Target, a GDSL esterase/lipase from Prunus (possibly one domain of it): MSSCDISKILLNYYCTAQLSYLQDFAVVTKFIIKQLAVDLERIYGLGVGKIAVTAIGPLGCLPRMTSFLSYQNCSEVANLVSIFHNQILRQKVEELNKETKKSSFVILDLYNASLSAIMLPKHHQGYSTLQINPLKPCCVGVSNEYSCGSVDESGAKKYTVCDKPKLSFFWDTIHPSQNGWHEVYSAIKSSLRQLYL

Starting nanobody (VHH): QVQLAESGGGLVQPGGSLRLSCSASGGTFIIDAVGWYRQAPGKQRELVASIYLSSSGITNYADSVKGRFTISRDNVEKRVYLEMNNLKPEDTAVYYCNALVFFVDYWGQGTQVTVSS

The predicted pose of the binder on its target:
């Protein structure tokens, strides 16, 4: 399960409903987590003793969200949506662990891991994180009509790729780069170790 | 449904000023950000200025308008303004208000700004 999948569901719901009502968001979030809980119980029933459950990342920091502001800052409102989702998720995981009387389910805190990876200057390769907007994706379409990988009818590229892809956190408008995932993994490594206890 | 209305466009001589206004109606909603975009004939729509309407109030400007344009909000009148000073012929375009409501953006009809002698 990725933040992209959850993001698409939320966007489709809010496109067809009155988008400003927090009640509608809460209904969607609780529905999603209810379905996730069913799936977690199925996995537990297979005899798996420890199960990692991924919190969602800071949706307000996706370039899909920040492009409208030239990638300058994360959306506070969209990040509040992520925080609310993760709060409901935490409550559900606590219930599941109480029912099993074990710490069978471990939340991987992708929200804080991703936020830290995006916001903290990296000593990685000496600098260039000070010169690179951390919210800007490496691969972007030249306009709102085009995306990473787009070509026009003559075969001309309608996207650009940044000079130093290994320094970018985001590859495109919704996906972390290889480096971006490495940074997130490094931040959640201790949580992953809990699966061996 | 969110409805956006722009106003304040018109014809002005080089060096002149205009103030565009954007207002939103159509129900109870939380607008995350507002942006002003412009599109000249035969060109792609481009972001000119934007503002987060959260407590932070962070603004952003295209390089071509920095120091000449100012985006601001009026929480009492629930409007966002674009103050355009020292206008140049290359600023001629249709200017669009864009509002980000959660994950979905909304667009106004646009208002024409023409800068010519």
């Amino acid at each position: 399960m990725s933040s992209c999948d959850i993001s698409k569901i939320l966007l489709n719901y809010y496109c067809t409903a009155q988008l400003s009502y927090l009640q509608d968001f809460a209904v969607v979030t609780k529905f999603i987590i209810k379905q996730l809980a069913v799936d977690l119980e199925r996995i537990y029933g297979l005899g798996v003793g420890k199960i990692a459950v991924t919190a969602i990342g800071p949706l307000g920091c996706l370039p899909r969200m920040t492009s409208f502001l030239s990638y300058q800052n994360c959306s506070e409102v969209a990040n509040l949506v992520s925080i609310f989702h993760n709060q409901i998720l935490r409550q559900k995981v606590e219930e599941l662990n109480k029912e099993t009387k074990k710490s069978s389910f471990v939340i991987l805190d992708l929200y804080n891991a991703s936020l830290s990876a995006i916001m903290l200057p990296k000593h990685h390769q000496g600098y260039s994180t000070l010169q690179i907007n951390p919210l800007k994706p490496c691969c972007v379409g030249v306009s709102n009509e085009y995306s990473c990988g787009s070509v026009d009818e003559s075969g001309a590229k309608k996207y650009t790729v940044c000079d130093k892809p290994k320094l970018s956190f985001f590859w495109d408008t919704i996906h972390p780069s290889q480096n971006g995932w490495h940074e997130v993994y490094s931040a959640i490594k201790s949580s992953l170790r809990q699966l061996y206890l | 449904q969110v409805q956006l209305a722009e106003s304040g466009g018109g014809l002005v001589q080089p060096g002149g000023s205009l103030r565009l206004s954007c207002s939103a109606s159509g129900g109870t909603f939380i607008i995350d950000a507002v942006g002003w975009y412009r599109q000249a004939p035969g060109k792609q729509r481009e972001l000119v200025a934007s503002i987060y309407l959260s407590s932070s109030g962070i603004t952003n400007y295209a390089d071509s308008v920095k120091g000449r344009f100012t985006i601001s909000r009026d929480n009492v009148e629930k409007r966002v303004y674009l103050e355009m000073n020292n206008l140049k012929p290359e600023d001629t375009a249709v200017y669009y208000c864009n509002a980000l409501v959660f994950f979905v953006d909304y667009w106004g009809q646009g208002t024409q700004v023409t800068v010519s002698s």

The site is a mix of helices and loops. In the starting model, the binder's CDR3 lay against a largely hydrophobic patch including target L11, Y14, C15, L59, M65 and V81. CDR2 met the more polar stretch from target L69 to E76, and CDR1 reached target S20, Y21, S75 and V77.

Numbering is sequential along each chain, not an antibody scheme, and all substitutions are in the binder. Every structure and binding effect here was computed; none was measured in a lab. Each variant was compared with the parent sequence, meaning the best design up to that point.

With F29Q/Y52V, predicted affinity fell sharply. Binder F29 had rested against target S20, while Y52 had covered target L69, N73, C74 and S75 and hydrogen-bonded to the backbone there. The variant could not be placed reliably. Valine lacks tyrosine's reach and hydroxyl, but losing the F29 ring may have mattered too.

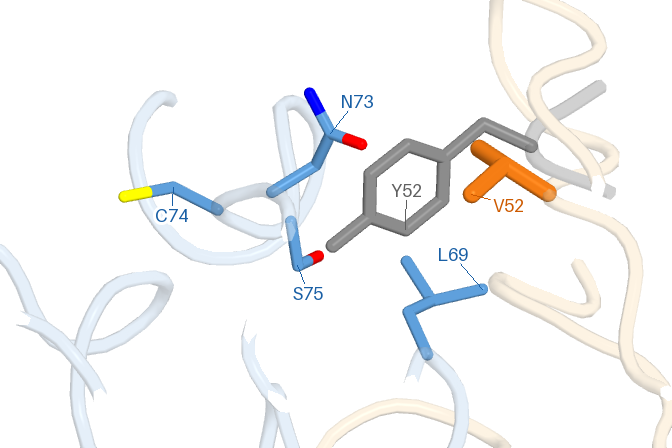
Y52V beside target L69, N73, C74 and S75, with the old side chain gray, the new one orange and target residues blue. Throughout, dashed lines are the polar contacts of just the one model drawn; a bond that most other predictions lack is treated as absent in the text.

S50F/I58Y also brought a large fall in predicted affinity. These CDR2 residues had touched target L69 and N73 respectively. No dependable binding mode emerged, so crowding by the two new rings is only a guess.

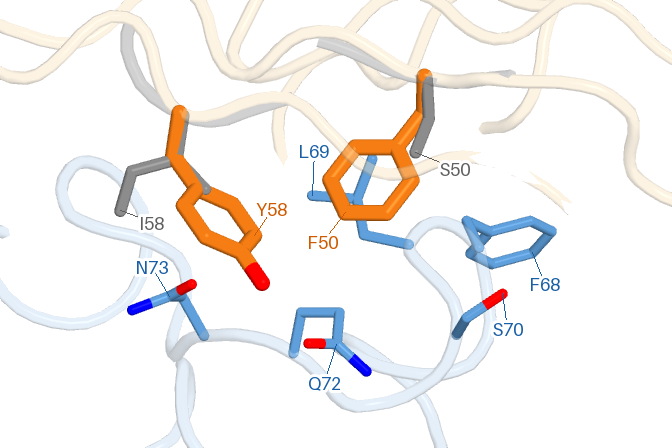
S50F/I58Y laid onto the parent's pose, near target F68, L69, S70, Q72 and N73.

Predicted affinity fell for D32I/S56L. Binder D32 had hydrogen-bonded to target S75 and leaned on V77, whereas S56 only grazed target E76. The new placement was uncertain, but isoleucine's side chain cannot make that hydrogen bond.

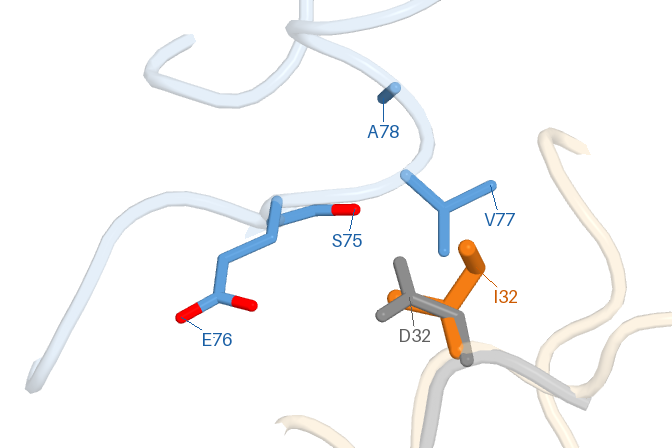
D32I laid onto the parent's pose, beside target S75, E76, V77 and A78.

I30F/Y106N left predicted affinity about unchanged. Binder I30 had only brushed target S20 and V77, and F30 settled against V77. Position 106 made no lasting contact either way. Binder F102 gained target Y14 while S54 lost its packing with target E76, perhaps an even trade. The parent was kept.

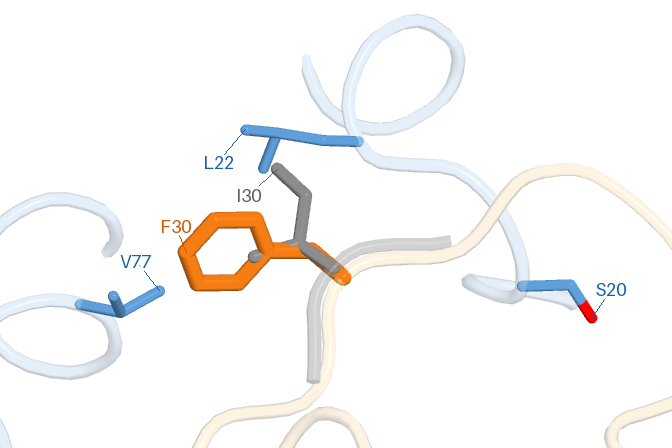
I30F near target S20, L22 and V77.

For S56G/F102Q, predicted affinity dropped steeply. Binder S56 had been marginal, but F102 in CDR3 had sat against target V77 and V81. A polar amide is a poor match for two valines, making F102Q the likelier cause, though the variant gave no trustworthy structure to check.

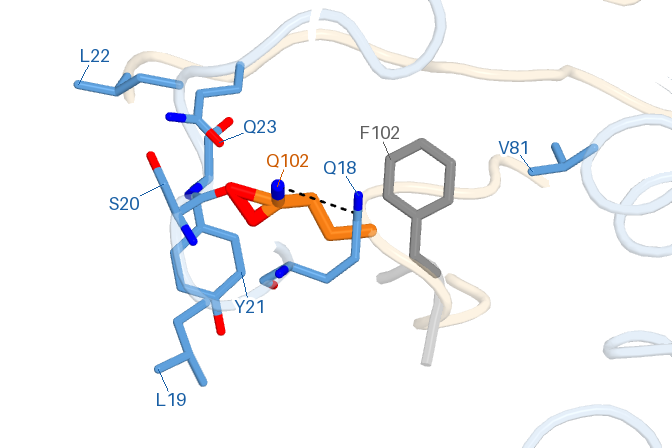
F102Q with target residues Q18 through Q23 and V81.

I51L/S55N lowered predicted affinity. The original CDR2 residues had only skimmed target L69 and E76 respectively, and the variant's position was uncertain. The contacts do not explain this one.

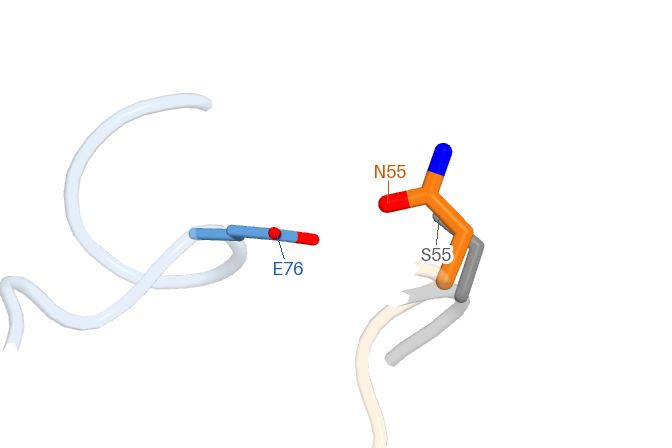
S55N laid onto the parent's pose, next to target E76.

Predicted affinity rose with I30L/N98F. Where I30 had made glancing contacts, L30 nestled against target Y21, F25 and V77. In CDR3, F98 turned a faint touch on target F68 into real packing. Binder I58 and T59 also picked up target Q72, and the G26 backbone bonded to target Y21, although S54 lost its hydrogen bond to target E76. Both substitutions plausibly helped by covering hydrophobic surface, and the pair became part of the parent sequence.

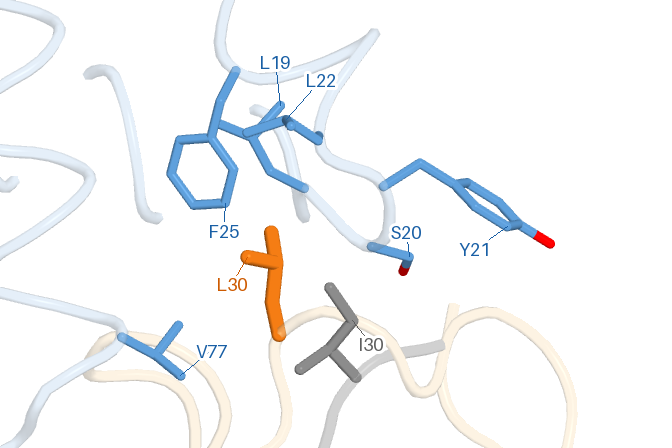
I30L among target L19, S20, Y21, L22, F25 and V77.

Adding I31L/S55P raised predicted affinity again. Binder L31 just reached target V77, where I31 had no stable contact, and P55 was as peripheral to target E76 as serine had been. The larger changes were nearby: binder F29 gained target L22 and F25, and L30 gained V81, while the G26 hydrogen bond disappeared. That suggests an indirect effect on loop shape. Both substitutions were carried forward.

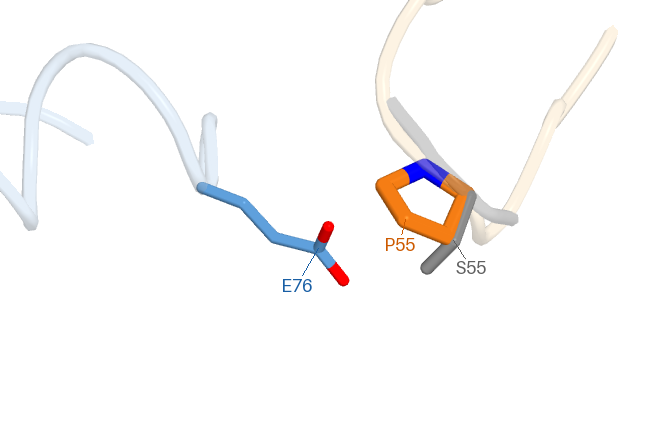
S55P next to target E76.

V34M/Y52R produced a rise in predicted affinity. Position 34 had no consistent target contact before or after. R52 gave up tyrosine's contacts with target N73 and C74, kept L69 and S75, and hydrogen-bonded to the backbone of target M65. Arginine suits such a spot, with a long stem for packing and a tip that donates to carbonyls. Binder S50 lost target L69, but framework Y37 and Q44 gained contacts along target S143 to E145. An internal effect of M34 cannot be excluded, and both joined the parent sequence.

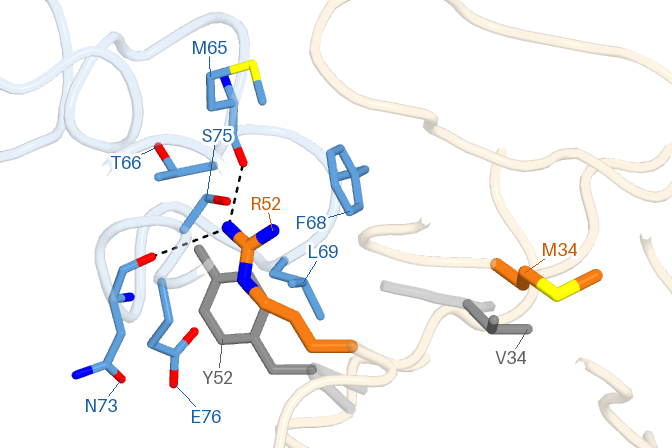
Y52R/V34M, with target M65, T66, F68, L69, N73, S75 and E76.

R52Q/D105K sent predicted affinity far down. Q52 still touched target L69, but traded the M65 backbone bond for bonds to the backbone of C74 and E76. In CDR3, D105 had formed a salt bridge with target R64; K105 lay against target F68 instead. Reversing the charge near an arginine is a plausible cause, although binder F29 also lost its backbone hydrogen bond with target L19.

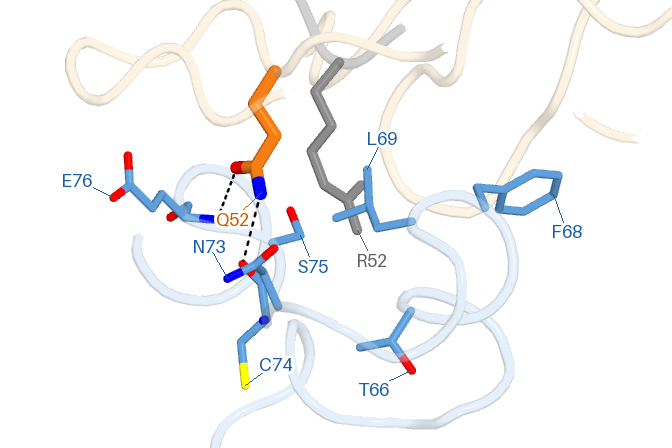
R52Q near target T66, F68, L69 and N73 through E76.

Predicted affinity held roughly steady with S54G/F103L. G54 lost serine's hydrogen bond to target E76, but binder P55 and the S56 backbone took up contact with that residue. L103 kept target I6, M65 and the backbone bond to R64, while losing L59 and L62. A smaller hydrophobe seemed tolerable in this pairing, but the parent stayed.

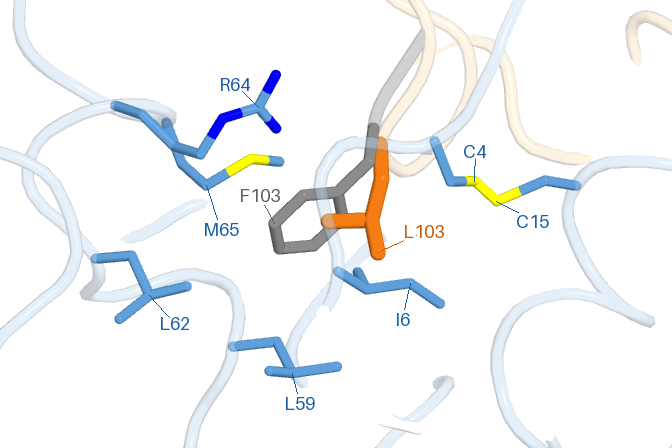
F103L among target C4, I6, C15, L59, L62, R64 and M65.

A large fall in predicted affinity followed D32E/I51F. E32 kept aspartate's contacts with target S75 and V77 and added M65 and the A78 backbone. F51 remained marginal, now near target F68 rather than L69. However, binder F29 lost target L19, backbone bond included, and L30 lost V77. The longer acid may have displaced CDR1, so extra contacts at one position were a poor guide.

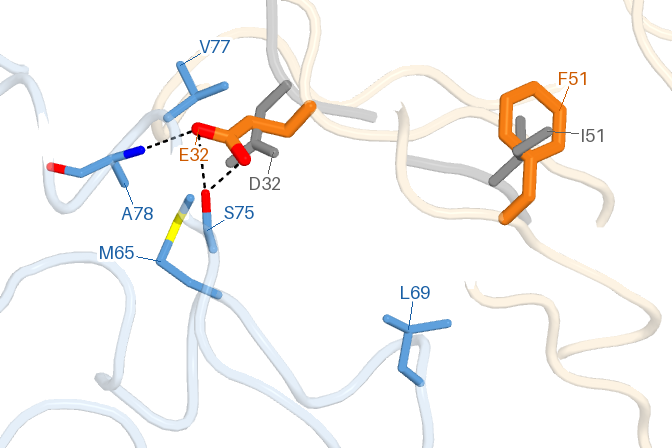
D32E/I51F with target M65, L69, S75, V77 and A78.

L30V/D32Y cut predicted affinity heavily. Binder L30 had bridged target L19, V77 and V81, and D32 had bonded to target S75. The model found no convincing placement. Valine may be too short for the first job and tyrosine too bulky for the second.

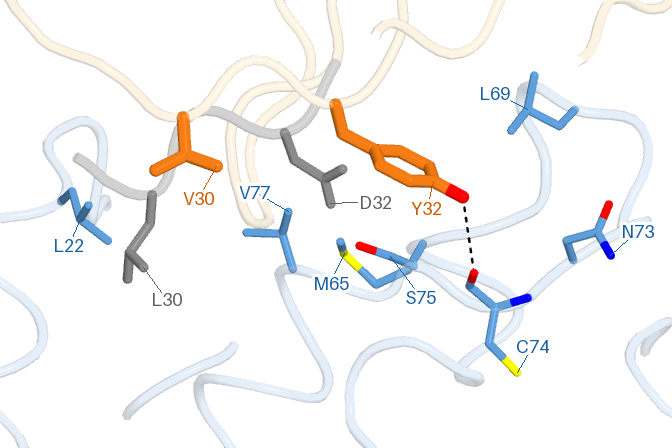
D32Y/L30V with target L22, M65, L69, N73, C74, S75 and V77.

With F102I/F103W, predicted affinity fell. In this parent, binder F102 lay against target Y14, C15, L59 and V81, whereas I102 merely brushed M65. W103 took over Y14 and C15, added L11 and kept L59, M65 and the R64 bond, but lost I6 and L62. One larger ring apparently could not replace two well-seated ones.

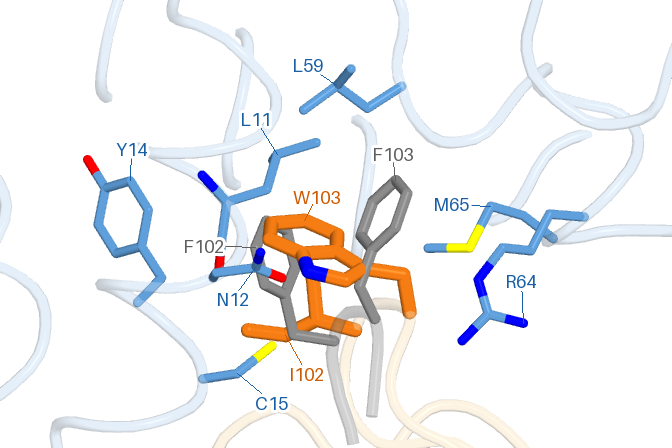
F103W/F102I among target L11, N12, Y14, C15, L59, R64 and M65.

Predicted affinity also declined for D32N/I51L. N32 preserved the hydrogen bond to target S75 but shifted from V77 to M65, and L51 stayed at the fringe of target L69. Binder F29 lost target L19 and S20. Keeping the S75 bond was evidently not enough, though I51L had appeared in an earlier decline and may share the blame.

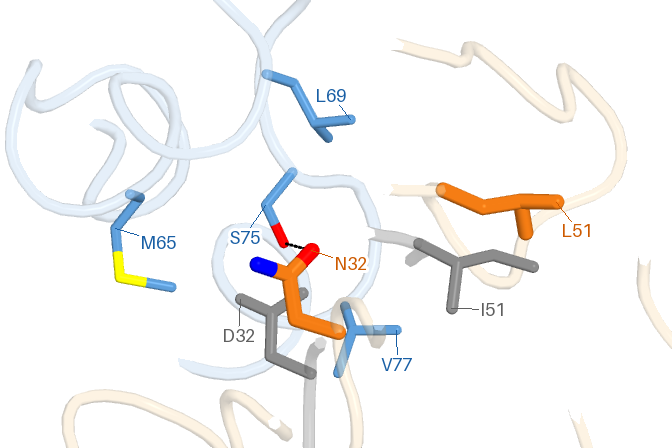
D32N/I51L with target M65, L69, S75 and V77.

L30Y/D105T reduced predicted affinity. Y30 touched target L22 in place of leucine's L19, V77 and V81. T105 gave up the salt bridge to target R64 for faint contact with S2 and S3. Binder F29 lost target L19 and L22 as well. Either substitution could account for the fall.

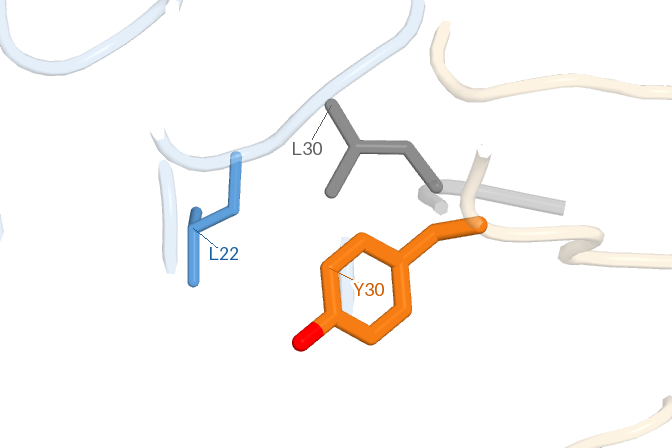
L30Y beside target L22, with the parent laid onto the variant's pose.

The best design overall carried I30L/I31L/V34M/Y52R/S55P/N98F. Its predicted affinity was far above the start, and its interface was modelled with confidence.

Final sequence: QVQLAESGGGLVQPGGSLRLSCSASGGTFLLDAMGWYRQAPGKQRELVASIRLSPSGITNYADSVKGRFTISRDNVEKRVYLEMNNLKPEDTAVYYCFALVFFVDYWGQGTQVTVSS

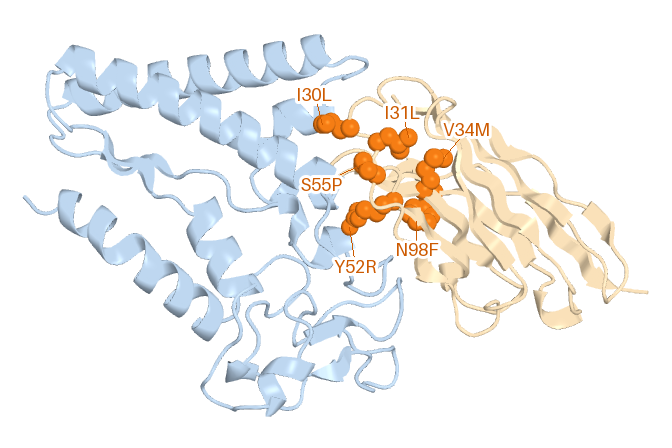
The whole final complex, with the target pale blue, the binder pale orange and side chains that differ from the start as orange spheres.

Since substitutions always came in pairs, individual preferences are inferences. The predictions favored hydrophobic anchors in two loops. In CDR3, F102 and F103 covered the patch formed by target I6, Y14, C15, L59, L62, M65 and V81, with leucine apparently tolerated at 103, and F98 met target F68. In CDR1, F29 lay along target L19 to F25, and L30 fitted between target L19, V77 and V81.

Around these anchors, the predictions favored specific polar partners: binder D32 for target S75, a long donor such as R52 for the target M65 backbone, and an acid at 105 for target R64. They argued against pairs that replaced D32, F102 or D105, changed I51, or put rings at both 50 and 58. Loss of the backbone bond between binder F29 and target L19 repeatedly accompanied lower predicted affinity, so it is worth checking after any nearby substitution.